Client: The target is a carboxypeptidase-like regulatory domain-containing protein from Flavobacterium sp.

Target sequence: MRFNQFILGLLFTIIGTSVVNAQTIKGIVTDENGQGLAFSNVVDKATSNGVTTDAKGNFEIKVGGFPATLIAKYVGYQNKTIEVTNATEAIVFKLDTNNSLDEVVVTGNRSKVRMY

Starting nanobody, numbered sequentially along the chain: EVQLVESGGGLVQPGGSLRLSCAASGRTFSLDMYGWFRQAPGQEREFVALIYWSGGSTDYSDSAKGRFTISRDNAKNTVYLQMNSLKPEDTGVYFCAAPYKYHGRPVYWGQGTQVTVSS

This is the structural model for those sequences.
Amino acid sequence: MRFNQFILGLLFTIIGTSVVNAQTIKGIVTDENGQGLAFSNVVDKATSNGVTTDAKGNFEIKVGGFPATLIAKYVGYQNKTIEVTNATEAIVFKLDTNNSLDEVVVTGNRSKVRMY
Amino acid sequence: EVQLVESGGGLVQPGGSLRLSCAASGRTFSLDMYGWFRQAPGQEREFVALIYWSGGSTDYSDSAKGRFTISRDNAKNTVYLQMNSLKPEDTGVYFCAAPYKYHGRPVYWGQGTQVTVSS
């Protein structure tokens, strides 16, 4: 009696609960000022599947599971990679330009920076 | 495998108008939408307008709304940008762009056409 219940329960559970849903990650790609970057690419590194951001920089991408590694790309900006562990919150890619000027004074850390 | 070629740029006085064209060739059925972008000297490339492949929905940057109109001719695989009430701040290289329809492949870009608004 106990073995029959376990076998039937296992078979029913496997059939009834084996459905795997794709997860949707939502987010935005922006510049350093928070302005949305239209026509950015957001790519799932594992599959090379991707999407393109809309006029406001918004995207939705489906992934097969977590963790998922996403890469955001936009012309004139450095690629940015984010590892996403769940789909409960929107992802923000804030991209930096390919500009090599990287002065701390520009970033506002004034009290600790020595100027040359 | 997709080529985008812009034309119609030039020198125009403030308040003037220009119509840009973007001719697409190659496997254009794989494109998702078309966009116009511009780049002024010393600045990054910025969004101006887009039009979707299907349905013809459009969107504009705040600086383009009310002055610029994007349109397309499906039979010619050509996208237009009508620019009215031009201002000196509209000066730059204007690029046509098209993302790939079904994958996150790199966006296709044209070579650009120069627009100069100066008195």
């Amino acid at each position: 009696m106990r073995f029959n219940q376990f076998i039937l329960g296992l078979l029913f559970t496997i059939i009834g609960t084996s459905v795997v849903n794709a997860q949707t990650i939502k987010g935005i790609v922006t510049d350093e000022n928070g302005q949305g970057l239209a026509f950015s690419n957001v790519v799932d590194k594992a599959t090379s599947n991707g999407v393109t951001t809309d006029a406001k920089g918004n995207f939705e991408i489906k992934v097969g599971g977590f963790p998922a590694t996403l890469i955001a790309k936009y012309v004139g900006y450095q690629n940015k990679t984010i590892e996403v562990t769940n789909a409960t919150e929107a992802i923000v890619f804030k991209l930096d330009t390919n500009n090599s000027l990287d002065e701390v004074v520009v970033t506002g850390n004034r009290s600790k920076v020595r100027m040359y | 495998e997709v080529q985008l070629v812009e034309s119609g740029g030039g020198l125009v006085q403030p308040g003037g108008s220009l119509r840009l064209s973007c001719a697409a060739s190659g496997r254009t059925f794989s494109l998702d939408m078309y966009g116009w972008f511009r780049q002024a000297p010393g600045q990054e490339r910025e969004f101006v307008a887009l039009i979707y492949w299907s349905g013809g929905s459009t969107d504009y940057s705040d600086s383009a709304k009310g002055r610029f109109t994007i349109s397309r001719d499906n039979a010619k695989n050509t996208v237009y940008l009508q620019m009215n009430s031009l201002k000196p701040e509209d000066t730059g290289v204007y690029f046509c762009a098209a993302p790939y329809k079904y994958h996150g492949r790199p966006v296709y870009w044209g070579q650009g056409t120069q627009v100069t608004v100066s008195s």

Consultant: The structures and effects discussed here are computed predictions, not measurements, and real binding may differ.

Client: The binder's His103, in CDR3, grazes the target's Asn49 and Gly50. Briefly, how does p.His103Asp change binding?

Consultant: It is predicted to erode binding severely, leaving no reliable pose. A negative charge may suit this loop poorly in its present arrangement, but such light contacts hardly explain the loss.

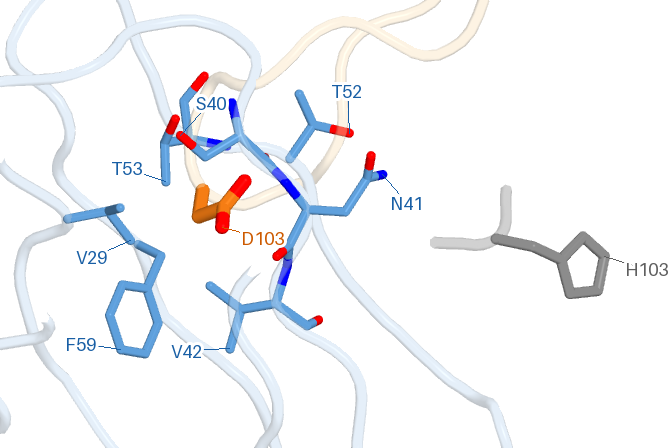
The p.His103Asp variant overlaid on the earlier pose near target Asn41, Val42 and Thr52, with the old side chain gray, the new one orange and target residues blue. Dashes in these pictures mark polar contacts in a single prediction; some don't hold up in repeat predictions, and the text doesn't count them.

Client: Binder Asp59, in CDR2, rests against target Ala55, while Ala97 and Val107, in CDR3, touch target Phe39. How would p.Asp59Lys/p.Ala97Gly/p.Val107Ile change engagement?

Consultant: It greatly weakens predicted engagement, and the binder finds no settled position. Removing a methyl group and adding another could spoil the fit around the target's ring, but the charge reversal at 59 could also be responsible.

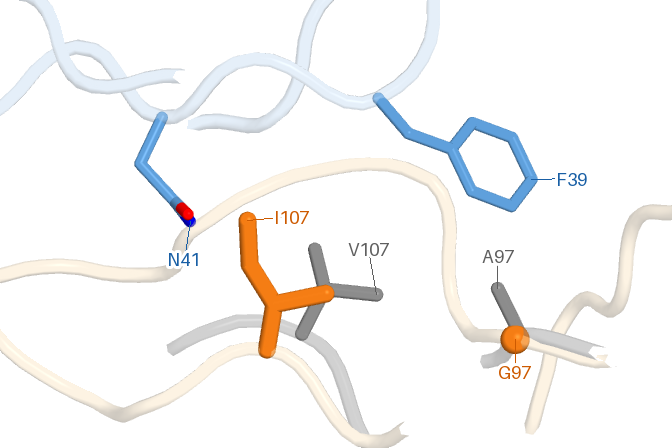
Edits p.Val107Ile and p.Ala97Gly overlaid on the earlier pose, with target Phe39 and Asn41.

Client: Binder Tyr34, in CDR1, brushes target Phe39, Asp59 touches target Ala55, and Arg105, in CDR3, has a backbone hydrogen bond with target Asn41. How does p.Tyr34Leu/p.Asp59Asn/p.Arg105Lys look?

Consultant: Very poor; modelled binding deteriorates until the placement is uncertain. Two edits are fairly conservative, while the other removes an aromatic ring that may support the fold. Their effects can't be separated.

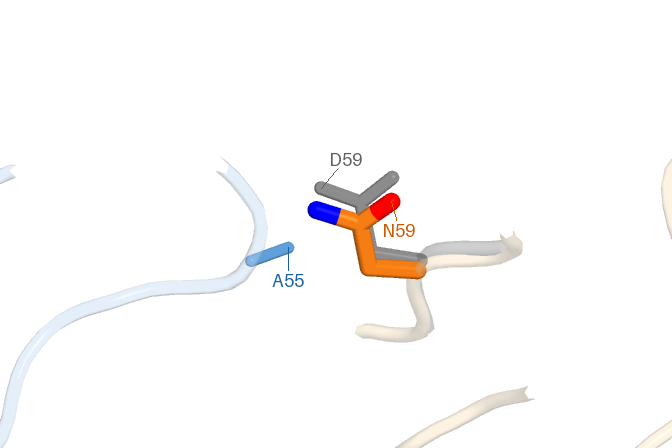
Edit p.Asp59Asn overlaid on the earlier pose, beside target Ala55.

Client: Binder Gly35, in CDR1, just reaches target Phe39. Leu50, in CDR2, lies against target Phe39 and Ala55, and Arg105 bonds to target Asn41. Should I prioritize p.Gly35Ala/p.Leu50Phe/p.Arg105Tyr?

Consultant: No, predicted binding falls steeply, with no convincing complex. The edits at 35 and 50 both add bulk near the target's Phe39, so crowding is plausible, though I can't single out a cause.

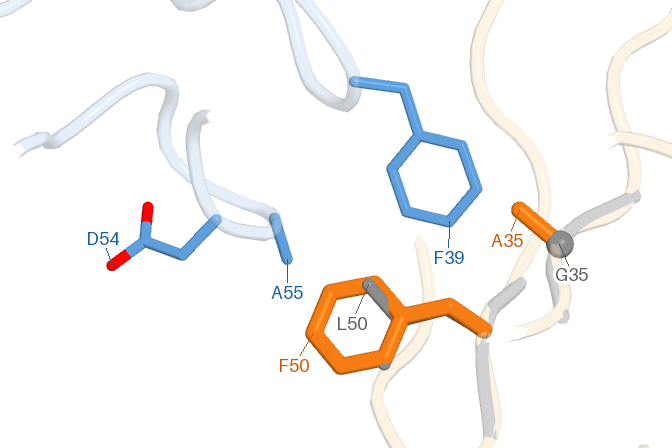
Edits p.Leu50Phe and p.Gly35Ala overlaid on the earlier pose, with target Phe39, Asp54 and Ala55.

Client: Binder Tyr34 and Gly35 skim target Phe39, and Val107 sits against it. Is p.Tyr34Arg/p.Gly35Pro/p.Val107Asp stronger or weaker?

Consultant: Much weaker in the prediction, which offers no dependable pose. Charges near a hydrophobic ring are costly to bury, and proline could distort the binder's strand. Any of these might contribute.

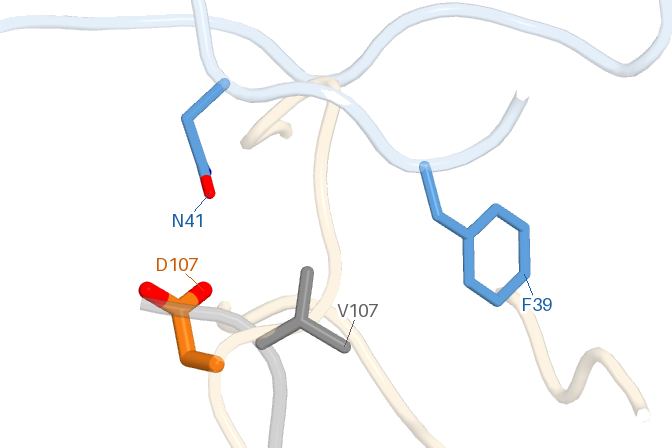
Edit p.Val107Asp overlaid on the earlier pose, near target Phe39 and Asn41.

Client: Binder Leu50 contacts target Phe39 and Ala55. Is p.Leu50Phe alone a tighter or looser binder than the working design?

Consultant: It is expected to be far looser, again without a settled pose. This edit is enough by itself to lose the modelled complex. Both side chains are hydrophobic, so the ring's size or shape is the likely problem.

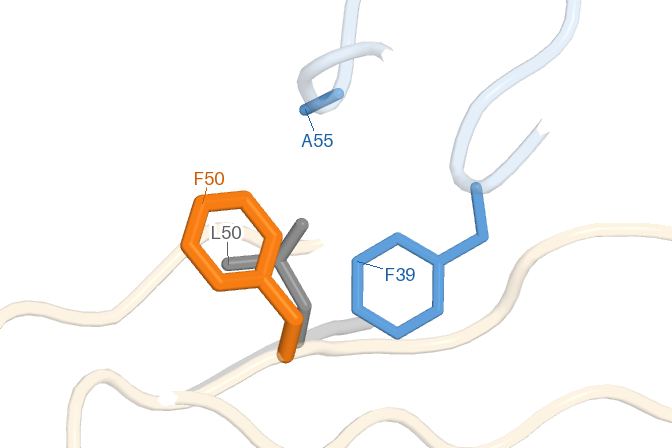
Edit p.Leu50Phe, with target Phe39 and Ala55.

Client: Besides Leu50 on that patch and Arg105 at target Asn41, the binder has Tyr52 in CDR2, with no consistent target contact. What does p.Leu50Ile/p.Tyr52Phe/p.Arg105Lys do to binding?

Consultant: It erodes predicted binding badly, and no trustworthy pose emerges. Isoleucine branches closer to the backbone than leucine and might fit differently, but the other edits could matter as much. Even conservative swaps can fare poorly together.

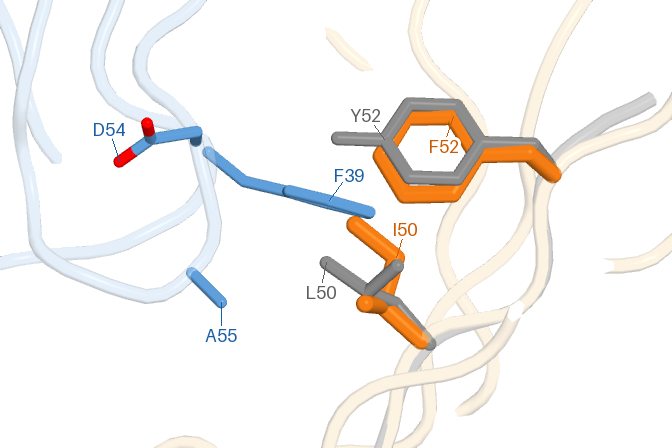
Edits p.Leu50Ile and p.Tyr52Phe overlaid on the earlier pose, with target Phe39, Asp54 and Ala55.

Client: Binder Phe29, in CDR1, makes no lasting contact with the target. How would p.Phe29Ser change engagement?

Consultant: It strengthens modelled engagement, and this variant becomes the working design. Serine makes no lasting contact either, so the gain has no direct explanation at this position. Losing the bulky ring may let the loops settle differently.

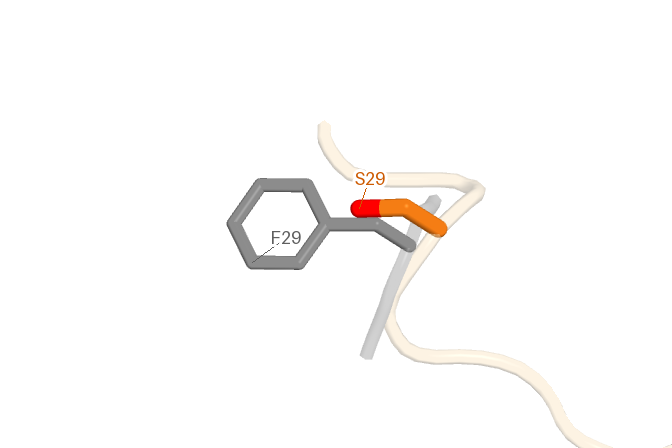
Edit p.Phe29Ser, with no target residue close enough to be drawn.

Client: In this working design, binder Tyr52 lightly touches target Asp54. How does p.Tyr52Leu look?

Consultant: Poor; predicted binding deteriorates. Leucine holds no regular contact with the target, and the pose moves. Tyrosine's longer reach may help position the binder, so it stays.

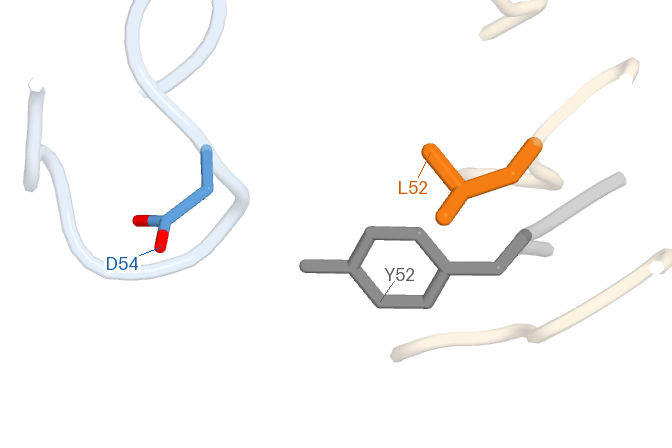
Edit p.Tyr52Leu, with target Asp54.

Client: Binder Tyr34 grazes target Phe39, and Pro99, in CDR3, rests on target Phe39 and Thr52. His103 now lies against target Gly50 and Val51. Should I prioritize p.Tyr34Phe/p.Pro99Ala/p.His103Asp?

Consultant: Yes, predicted binding rises substantially, and all three edits join p.Phe29Ser in the working design. Phe34 still grazes the target's Phe39, Ala99 touches its Thr52, and Asp103 forms a backbone-to-backbone hydrogen bond with its Gly50.

Replacing proline may free CDR3 to align with the target's strand, though no edit can take individual credit. Notice that p.His103Asp alone was predicted to be very harmful in the starting design, so its effect seems to depend on the surrounding sequence.

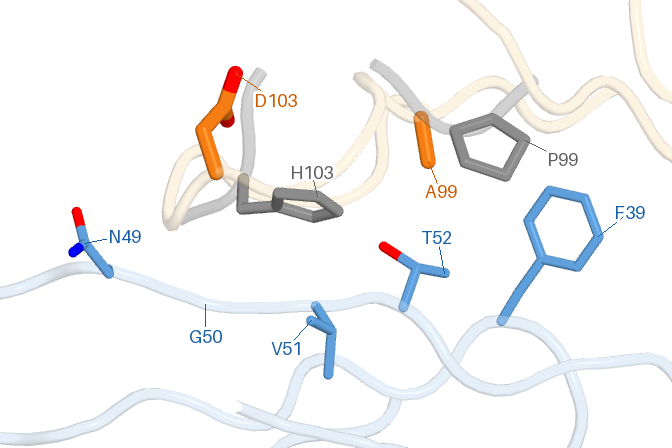
Edits p.His103Asp and p.Pro99Ala, with target Phe39, Gly50, Val51 and Thr52.

Client: Binder Leu50 still meets target Phe39 and Ala55. Stronger or weaker with p.Leu50Tyr?

Consultant: Far weaker, as modelled, with no credible pose. Phenylalanine and tyrosine have now each lost the complex as single edits, which suggests too little room for an aromatic ring here.

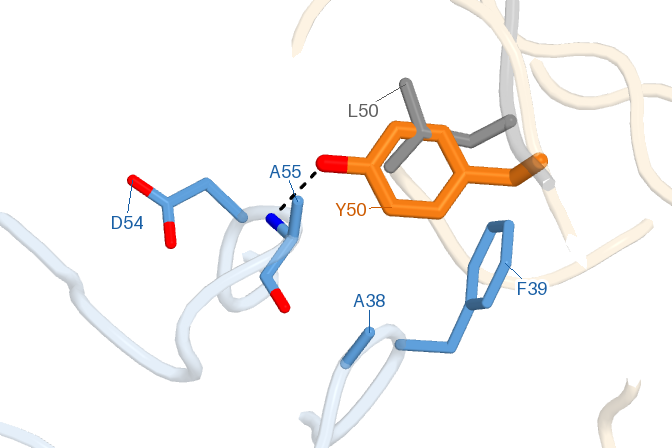
Edit p.Leu50Tyr, with target Ala38, Phe39, Asp54 and Ala55.

Client: Binder Asp59 touches target Ala55, and Ala99 touches target Thr52. Gly104, in CDR3, skims target Asn41, Val43 and Ser48 through Gly50. Is p.Asp59Phe/p.Ala99Pro/p.Gly104Asp tighter or looser than the working design?

Consultant: Its predicted binding is much looser, and its placement is uncertain. Aspartate could put a charge against the target's hydrophobic Val43, and phenylalanine adds bulk near its Ala55. Proline at 99 allowed a complex in earlier designs, so I wouldn't assume it is the cause.

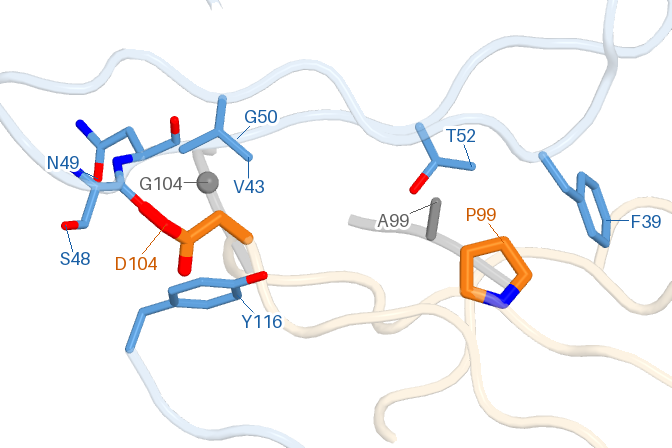
Edits p.Gly104Asp and p.Ala99Pro, with target Phe39, Val43, Ser48, Gly50 and Thr52.

Client: Binder Met33, in CDR1, nestles against target Phe39 and Thr52. What does p.Met33Phe do?

Consultant: It erodes predicted binding. Phenylalanine keeps both partners, and the binder's framework Glu44 even gains contact with target Thr97. Flexible methionine probably fits this spot better than a rigid ring.

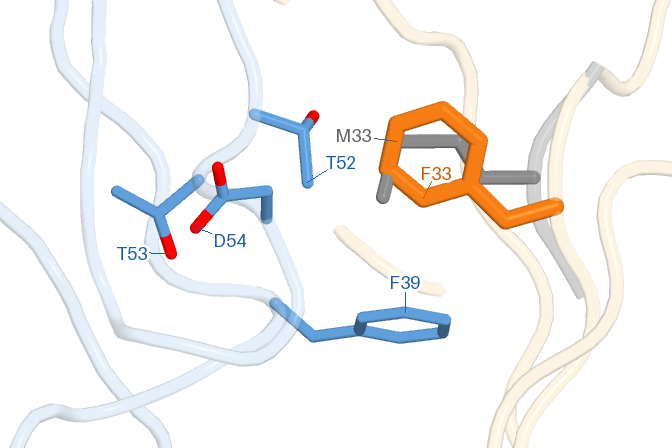
Edit p.Met33Phe, with target Phe39, Thr52, Thr53 and Asp54.

Client: Binder Phe34 brushes target Phe39, Ala99 rests on target Thr52, and Val107 on target Phe39. How would p.Phe34Ile/p.Ala99Gln/p.Val107Leu change engagement?

Consultant: Modelled engagement weakens sharply, and no reliable pose remains. Larger side chains at 99 and 107 may crowd the interface, or losing the ring at 34 may unsettle the binder. This variant can't distinguish those possibilities.

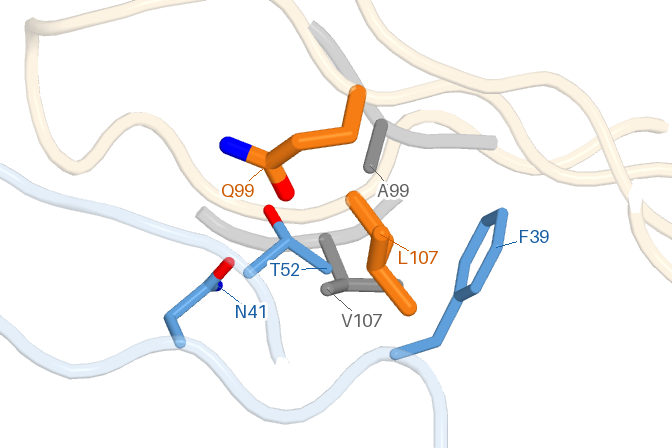
Edits p.Val107Leu and p.Ala99Gln, with target Phe39, Asn41 and Thr52.

Client: Binder Gly35 just reaches target Phe39, Asp59 contacts target Ala55, and Tyr102, in CDR3, grazes target Gly50 and Val51. How does p.Gly35Val/p.Asp59Glu/p.Tyr102Phe look?

Consultant: Very poor; predicted binding deteriorates, with no convincing complex. Valine may take space the target's Phe39 needs. Each variant replacing Gly35 has fared badly, but each also carried other edits, so that remains an inference.

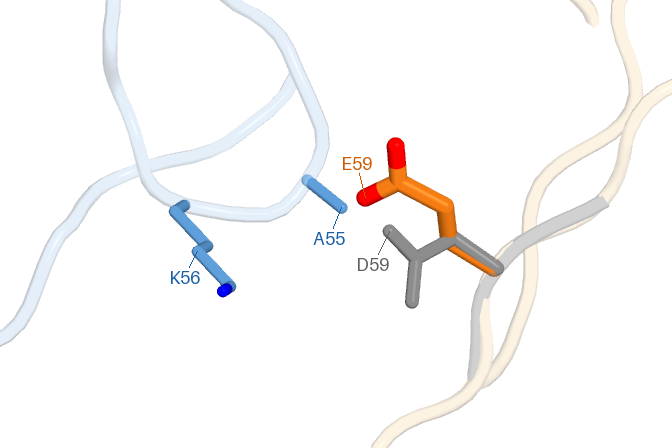
Edit p.Asp59Glu overlaid on the earlier pose, with target Ala55 and Lys56.

Client: Binder Ala98, in CDR3, makes only glancing contact with target Phe39. Should I prioritize p.Ala98Val?

Consultant: No, expected binding falls a long way, and the binder has no settled position. That light contact explains little. A branched side chain at the base of CDR3 may disturb how the loop sits.

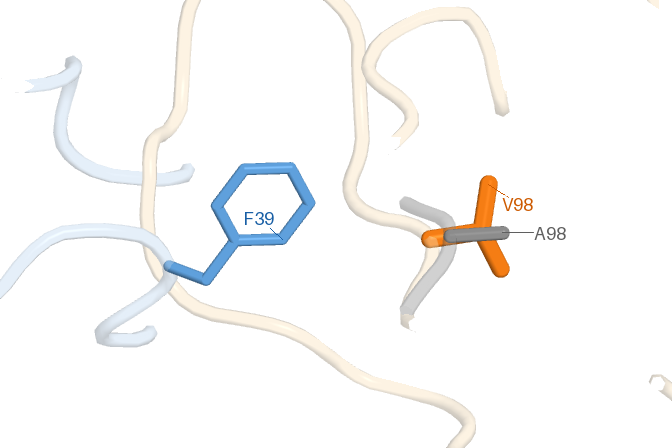
Edit p.Ala98Val overlaid on the earlier pose, near target Phe39.

Client: Binder Met33 remains against target Phe39 and Thr52. Is p.Met33His stronger or weaker?

Consultant: Much weaker, by prediction, although histidine touches the same residues. It is rigid like phenylalanine but also polar, which may explain the larger loss beside the target's hydrophobic ring. Keeping the same partners need not mean fitting them equally well.

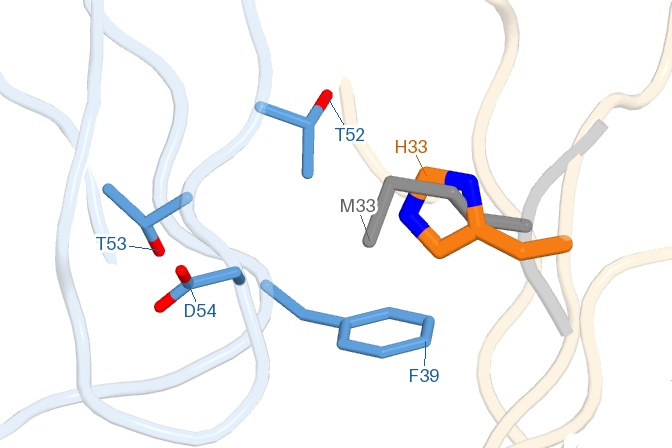
Edit p.Met33His, with target Phe39, Thr52, Thr53 and Asp54.

Client: Binder Gly104 lightly touches target Asn41, Val43 and Ser48 through Gly50. Relative to the working design, is p.Gly104Ala tighter or looser?

Consultant: Tighter in the prediction, so the edit is carried forward. Alanine settles against the target's Val43. Its methyl group probably fills a small hydrophobic gap, and it may also steady the loop.

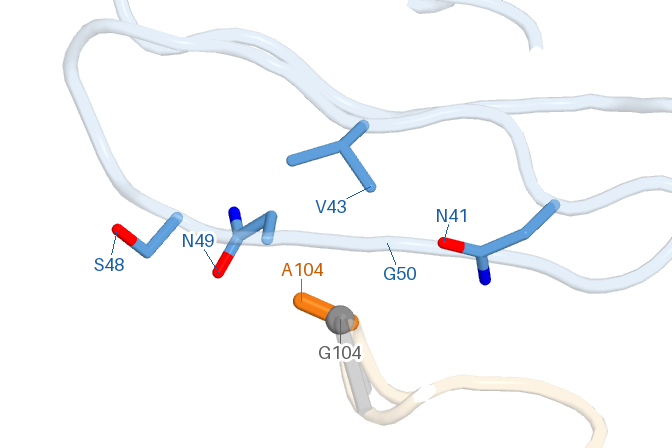
Edit p.Gly104Ala, with target Asn41, Val43, Ser48, Asn49 and Gly50.

Client: Which design is best overall?

Consultant: That latest one, carrying p.Phe29Ser/p.Tyr34Phe/p.Pro99Ala/p.His103Asp/p.Gly104Ala. It is predicted to bind far better than the starting design, and its interface is modelled with confidence.

Final sequence: EVQLVESGGGLVQPGGSLRLSCAASGRTSSLDMFGWFRQAPGQEREFVALIYWSGGSTDYSDSAKGRFTISRDNAKNTVYLQMNSLKPEDTGVYFCAAAYKYDARPVYWGQGTQVTVSS

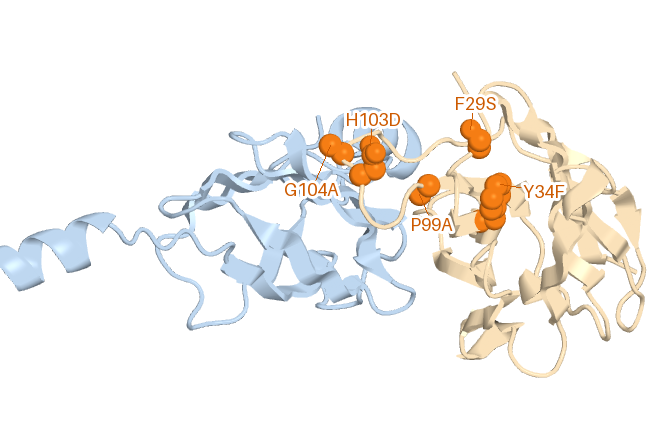
The whole final complex, with the target pale blue, the binder pale orange and side chains that differ from the start as orange spheres.

Client: What does this target want from a binder?

Consultant: The predictions favor a close hydrophobic fit around the target's Phe39. The binder supplies flexible Met33, aliphatic Leu50 and Val107, small Ala97 and Ala99, and framework Phe37. Nearby, binder Phe47 covers target Ala38 and Ala55, and Asp59 also touches that Ala55. Framework Arg45 and Trp109 meet target Val75, and Glu44 meets target Tyr77. The framework positions were never varied, so their preferences are untested.

They also favor a CDR3 that runs along the target's strands, making hydrogen bonds that involve the backbone: binder Tyr100 and Lys101 with target Thr52, Asp103 with target Gly50, and Arg105 with target Asn41. Binder Tyr102 lies against target Val51, and a small nonpolar side chain at 104 suits target Val43. At the edge of the interface and beyond, tyrosine is preferred to leucine at binder position 52, and serine to phenylalanine at 29.

On the binder, the predictions argue against aromatic rings at 50, phenylalanine or histidine at 33, and valine at 98. Keeping Gly35, Asp59, Arg105, Val107 and a ring at 34 looks prudent, although the evidence there comes only from combined edits.